The target was the antibiotic biosynthesis monooxygenase from Deinococcus.

Target sequence: MVISLGYVTVPAEHHAQVSQMLSDLAARTRAEQGCLDYRVSHDLEVPGRFTLVETWNSVADMQTHLALPHIGPAVEALHALGARDLSVTAYEAGDPMTML

Starting antibody Fv, numbered sequentially along each chain: VH: QVQLQQSDAELVKPGASVKISCKASGYTFDSGIMHWVKQKPEQGLEWIGYIFASSDDTKYNEKFKGKATLTADKSSSTAYMQLNSLTSEDSAVYFCKMWFHEYWGQGTTLTVSS VL: DIVMTQSQKFMSTSLGNRVSVTCKASQNIGLGVAWFQQKPGQSPKTLIYSASVRYSGVPDRFTGSGSGTDFTLTINNVQSEDLAEYFCQQLHTYPTTFGGGTKLEIK

Every structure and binding outcome described here was predicted by computation, and none was measured.

The first design, VH Asp57Met, was predicted to bind better than the starting Fv. The aspartate in CDR-H2 had made no steady contact with the target, whereas methionine rested against target Gln63. Its longer, uncharged side chain probably reached a helical surface that the short carboxylate could not use. This became the working design.

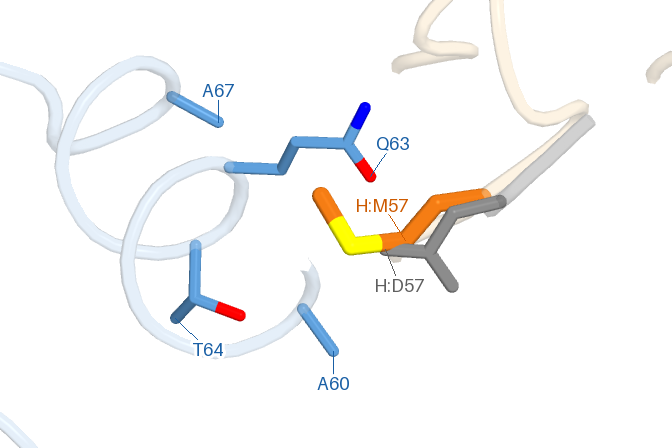
VH Asp57Met, with the old side chain in gray, the new one in orange, and target Ala60, Gln63, Thr64 and Ala67 in blue. Here and below, any dashes link polar atoms that lie close in one sampled model; the discussion ignores those that don't recur across predictions.

VH Trp99His was strongly favored by the calculation. Tryptophan at this CDR-H3 position had lain against target Pro69, Gly72 and Pro73. Histidine instead contacted target Ala67 and formed a hydrogen bond to the backbone of Leu66. The site appeared to suit a compact ring that could pair with the main chain better than a broad, mostly nonpolar one. The mutation was kept.

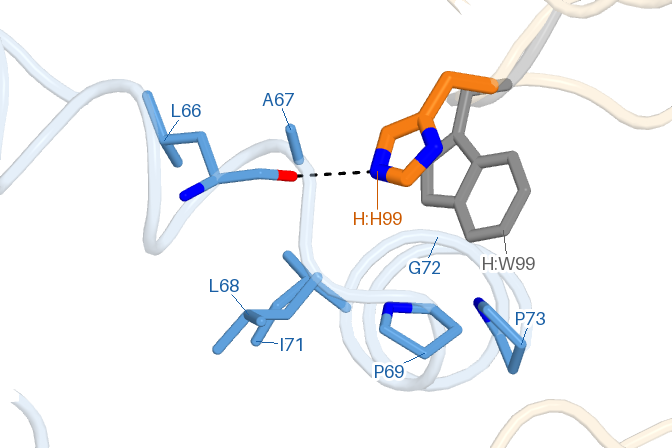
VH Trp99His among target Leu66, Ala67, Pro69, Gly72 and Pro73.

With VL Arg54Ile, predicted binding stayed about the same. Both side chains at this CDR-L2 position only grazed target Ala80, which may explain why the charge mattered little. Elsewhere, VH Glu102 lost its packing against target Glu76. The working design kept its arginine.

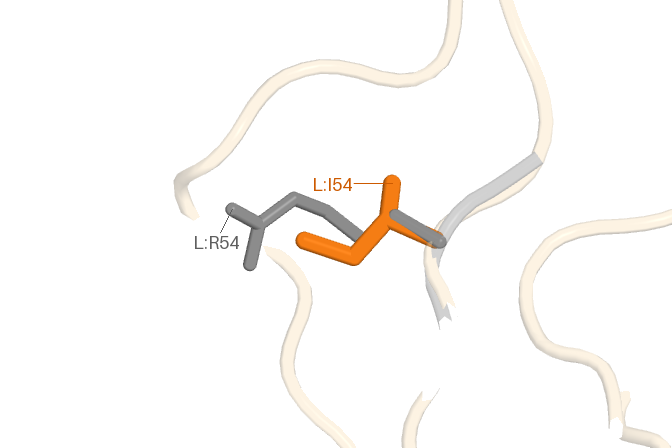
VL Arg54Ile, with no target residue near enough to be drawn.

The calculation favored VL Gly32Asp + Leu91Asn over the working design. In CDR-L1, glycine had lacked a stable contact, and aspartate formed a salt bridge with target Arg28. In CDR-L3, asparagine preserved the leucine's packing against target Pro69 and Pro73 and its backbone-to-backbone hydrogen bond with His70. VH His99 also gained contact with target Gly72, while VH Glu102 stopped packing against target Glu76. The new charge pair was a plausible source of the gain, but neither mutation was tested alone. Both entered the working design.

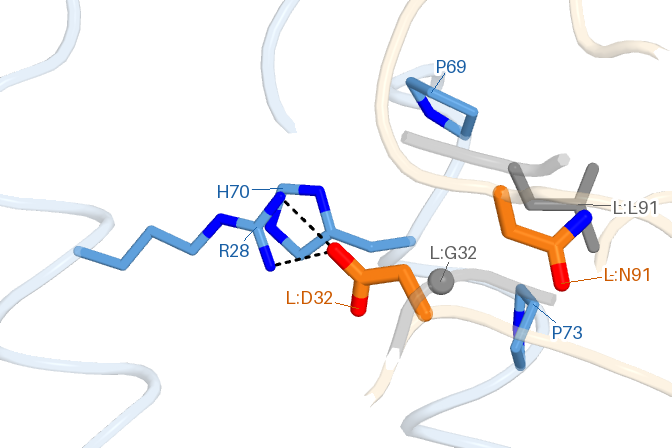
VL Gly32Asp + Leu91Asn with target Arg28, Pro69, His70 and Pro73.

VH Glu102Asp was neither favored nor disfavored by the calculation. By now the CDR-H3 glutamate only brushed target Glu76, and the shorter aspartate had no steady contact. Separating like charges can help, but there was probably little repulsion to relieve. The mutation was not adopted.

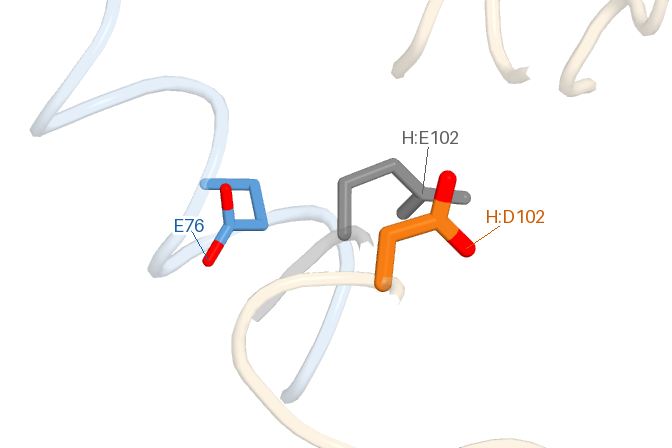
VH Glu102Asp near target Glu76.

The design carrying VL His92Tyr was predicted to bind about as well as the working design. The CDR-L3 histidine had hydrogen-bonded to target Arg28. Tyrosine lay against the same arginine and bonded to it through its own backbone, apparently an even trade. Histidine was retained.

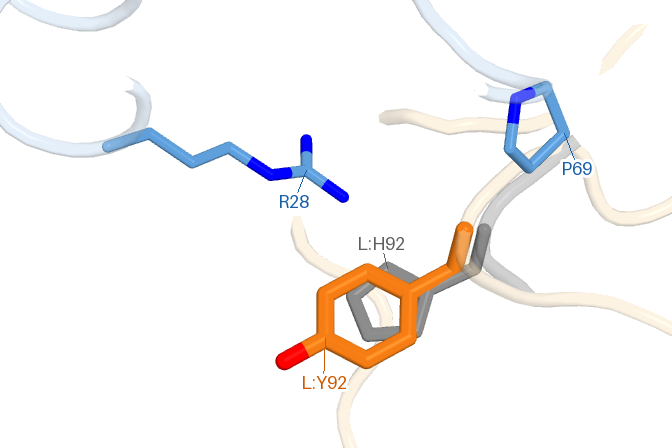
VL His92Tyr beside target Arg28 and Pro69.

VH Ser31Ala + His101Gly left the prediction essentially unchanged. Neither serine nor alanine at the CDR-H1 position engaged the target steadily. In CDR-H3, residue 101 bonded to target Glu76 through its own main chain, which glycine could still do. Both mutations were set aside.

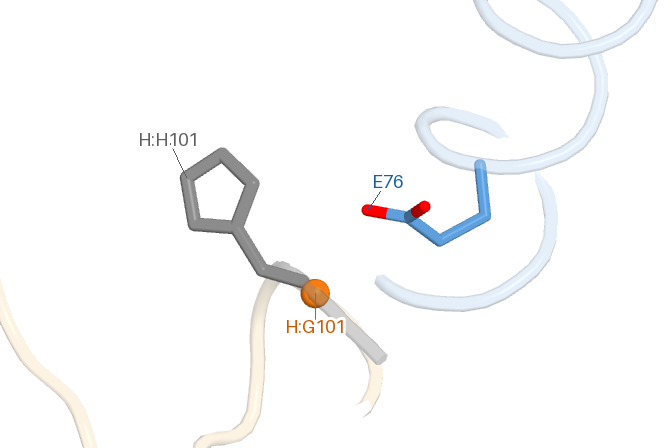
VH His101Gly with target Glu76.

VH Ser55Phe + Phe100Leu was predicted to bind worse. In CDR-H2, phenylalanine replaced the serine's hydrogen bond to target Gln63 with a packing contact. In CDR-H3, Phe100 had covered target Leu66, Ile71, Gly72 and Val75, whereas leucine only skimmed Ile71, Gly72, Val75 and Glu76. VH His99 lost its contact with target Gly72, although VH His101 gained a hydrogen bond to target Glu76. Poorer filling of the hydrophobic patch, loss of the serine's bond, or both could have caused the decline. The pair was dropped.

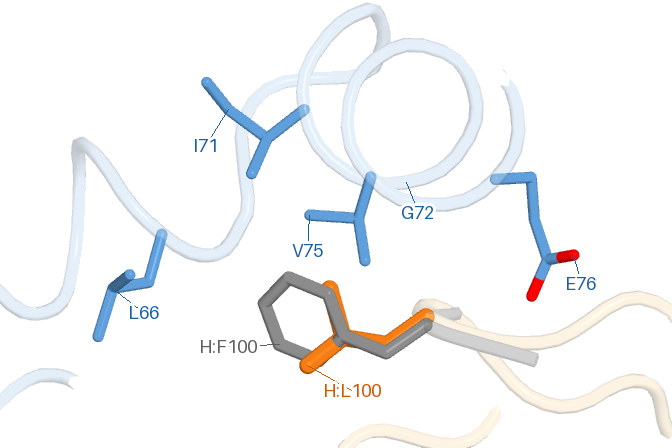
VH Phe100Leu facing target Leu66, Ile71, Gly72, Val75 and Glu76.

The calculation strongly disfavored VH Tyr50Phe + VL Tyr94Phe. Each mutation removed only a hydroxyl, and both rings kept their packing: VH residue 50 in CDR-H2 against target Ala67, and VL residue 94 in CDR-L3 against target Ala67, Leu68 and Pro69. However, the hydrogen bond from VL Tyr94 to the backbone of target Ala67 disappeared. New packing of VH Ile33 against target Leu66 and a hydrogen bond from VH Ser54 to target Gln63 did not compensate. The lost bond was the most visible explanation, though a role for the VH Tyr50 hydroxyl could not be excluded. Both tyrosines stayed.

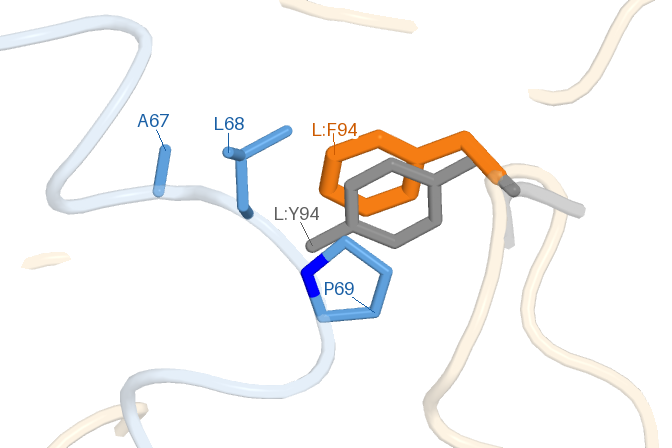
VL Tyr94Phe alongside target Ala67, Leu68 and Pro69.

For VL Val53Ile + Asn91Pro, computed binding was comparable to that of the working design. Isoleucine in CDR-L2 kept the valine's contact with target Ala77 and also reached Met21. Proline preserved the packing against target Pro69 and Pro73 and the main-chain bond with His70. The added contact brought no evident net benefit, and neither mutation was carried forward.

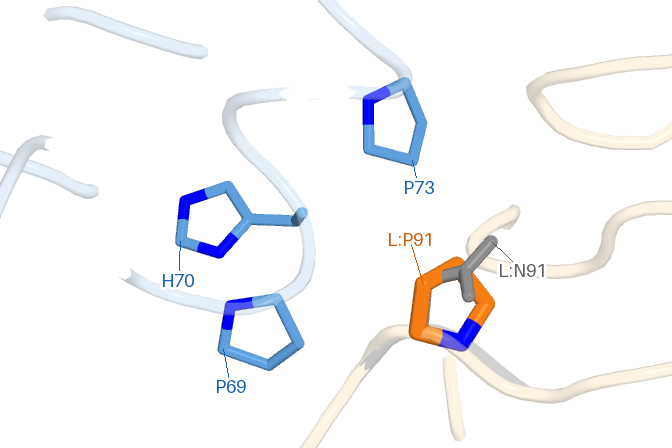
VL Asn91Pro with target Pro69, His70 and Pro73.

VL Asn91Val + Thr93Val made no appreciable difference to the prediction. Valine at 91 reproduced the asparagine's contacts, residue 93 remained at the fringe of target Pro69, and VL Thr96 gained packing against that proline. Leucine, asparagine, proline and valine had now all made the same contacts from VL position 91, suggesting that backbone placement mattered more there than side-chain identity. The working design stood.

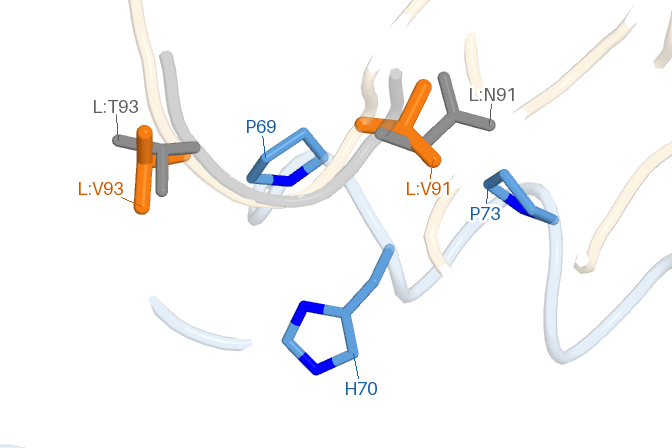
VL Asn91Val + Thr93Val near target Pro69, His70 and Pro73.

The calculation showed no clear preference between VL Val53Ile + Thr93Glu and the working design. Isoleucine again added target Met21 to its contact with Ala77, while glutamate, like threonine, made only glancing contact with target Pro69. Extending this edge of the interface again appeared to offer little, and the pair was not kept.

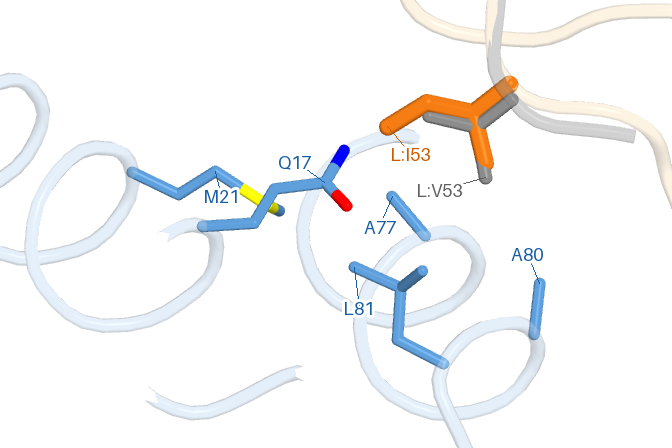
VL Val53Ile with target Gln17, Met21, Ala77, Ala80 and Leu81.

On its own, VL Thr93Glu left predicted binding about where it was. Both residues scarcely reached target Pro69, and the new carboxylate found no charged partner. This made it unlikely that glutamate had masked a real gain from isoleucine in the preceding design. Threonine remained.

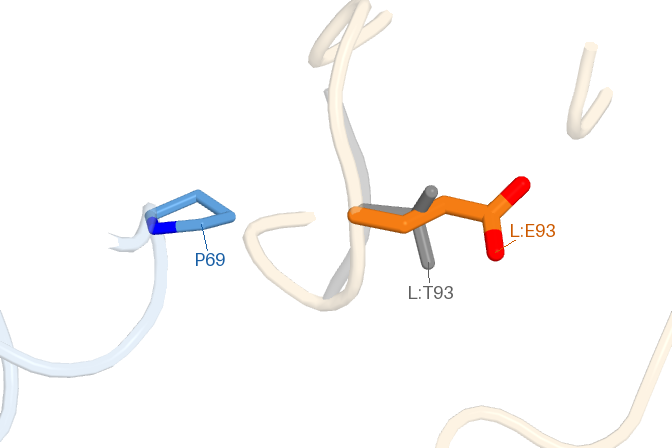
VL Thr93Glu beside target Pro69.

VH His101Gly alone was roughly neutral in the calculation. Its backbone hydrogen bond to target Glu76 survived, again suggesting that the histidine side chain was dispensable. Elsewhere, VH Ser54 gained a hydrogen bond to target Gln63, and VH Phe100 lost its packing against target Leu66. The working design was unchanged.

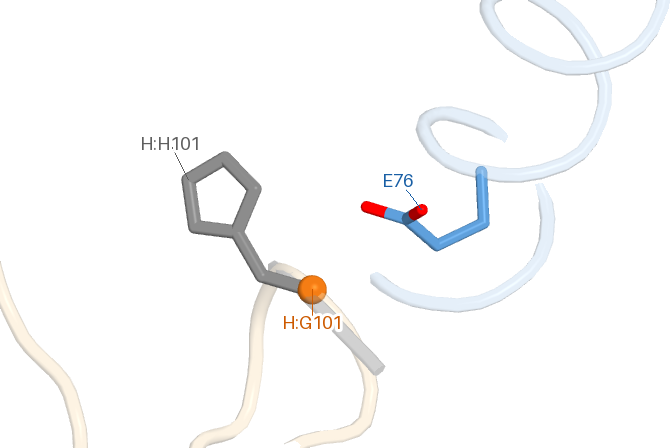
VH His101Gly next to target Glu76.

VH Phe100Trp was predicted to bind much like the working design. Tryptophan covered the same target residues as phenylalanine, namely Leu66, Ile71, Gly72 and Val75, and VH His101 gained a hydrogen bond to target Glu76. The patch seemed to accept a larger aromatic ring without rewarding it, and phenylalanine was retained.

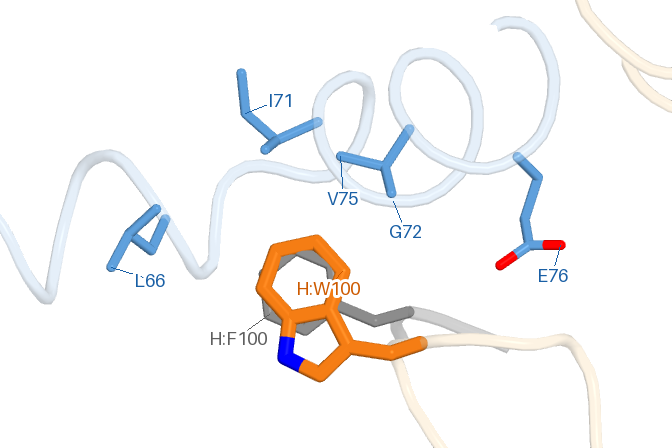
VH Phe100Trp facing target Leu66, Ile71, Gly72, Val75 and Glu76.

The best design overall carried VH Asp57Met + Trp99His and VL Gly32Asp + Leu91Asn. It was predicted to bind far better than the starting Fv, and its interface was modelled with confidence.

Final sequence: VH: QVQLQQSDAELVKPGASVKISCKASGYTFDSGIMHWVKQKPEQGLEWIGYIFASSDMTKYNEKFKGKATLTADKSSSTAYMQLNSLTSEDSAVYFCKMHFHEYWGQGTTLTVSS VL: DIVMTQSQKFMSTSLGNRVSVTCKASQNIGLDVAWFQQKPGQSPKTLIYSASVRYSGVPDRFTGSGSGTDFTLTINNVQSEDLAEYFCQQNHTYPTTFGGGTKLEIK

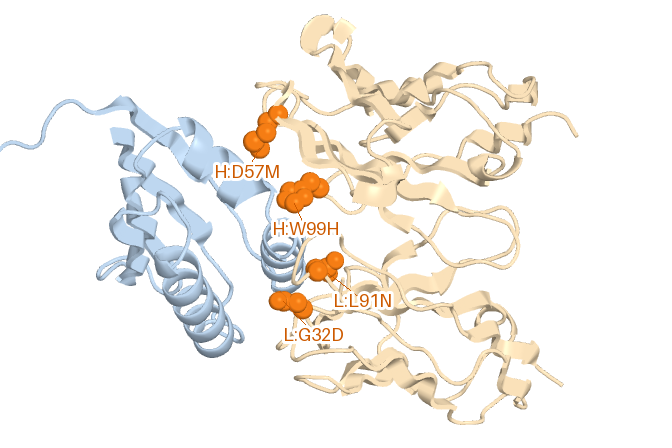
The whole final complex, with the target in pale blue, the binder in pale orange, and side chains that differ from the start as orange spheres.

Taken together, the predictions favored a binder that covered the target's helices and connecting loop from Gln63 to Ala77 while hydrogen-bonding to their accessible backbone. The clearest single preference was for histidine over tryptophan at VH 99, where it bonded to target Leu66. Methionine was preferred to aspartate at VH 57, and in the final model it lay against target Gln63 and Thr64. Either phenylalanine or tryptophan at VH 100 suited the hydrophobic patch around target Ile71 and Val75. The favored design also kept VH Tyr50 and VL Tyr94 around target Ala67, and the small, polar VH Ser55 at target Gln63. It met target Arg28 with the acidic VL Asp32, introduced together with VL Asn91, and with VL His92, for which tyrosine could stand in. VH Ile33 and Phe52 and VL Tyr49 supplied further packing but were never varied.

The changes to avoid, according to the calculation, were removing both tyrosine hydroxyls near target Ala67 and combining a bulky phenylalanine at VH 55 with a smaller leucine at VH 100. In neither pair were the individual effects separated. Little was predicted to come from further changes where the binder bonded through its backbone, at VL 91 and VH 101, or from the substitutions tried at the margins, at VL 53, 54 and 93 and VH 31 and 102.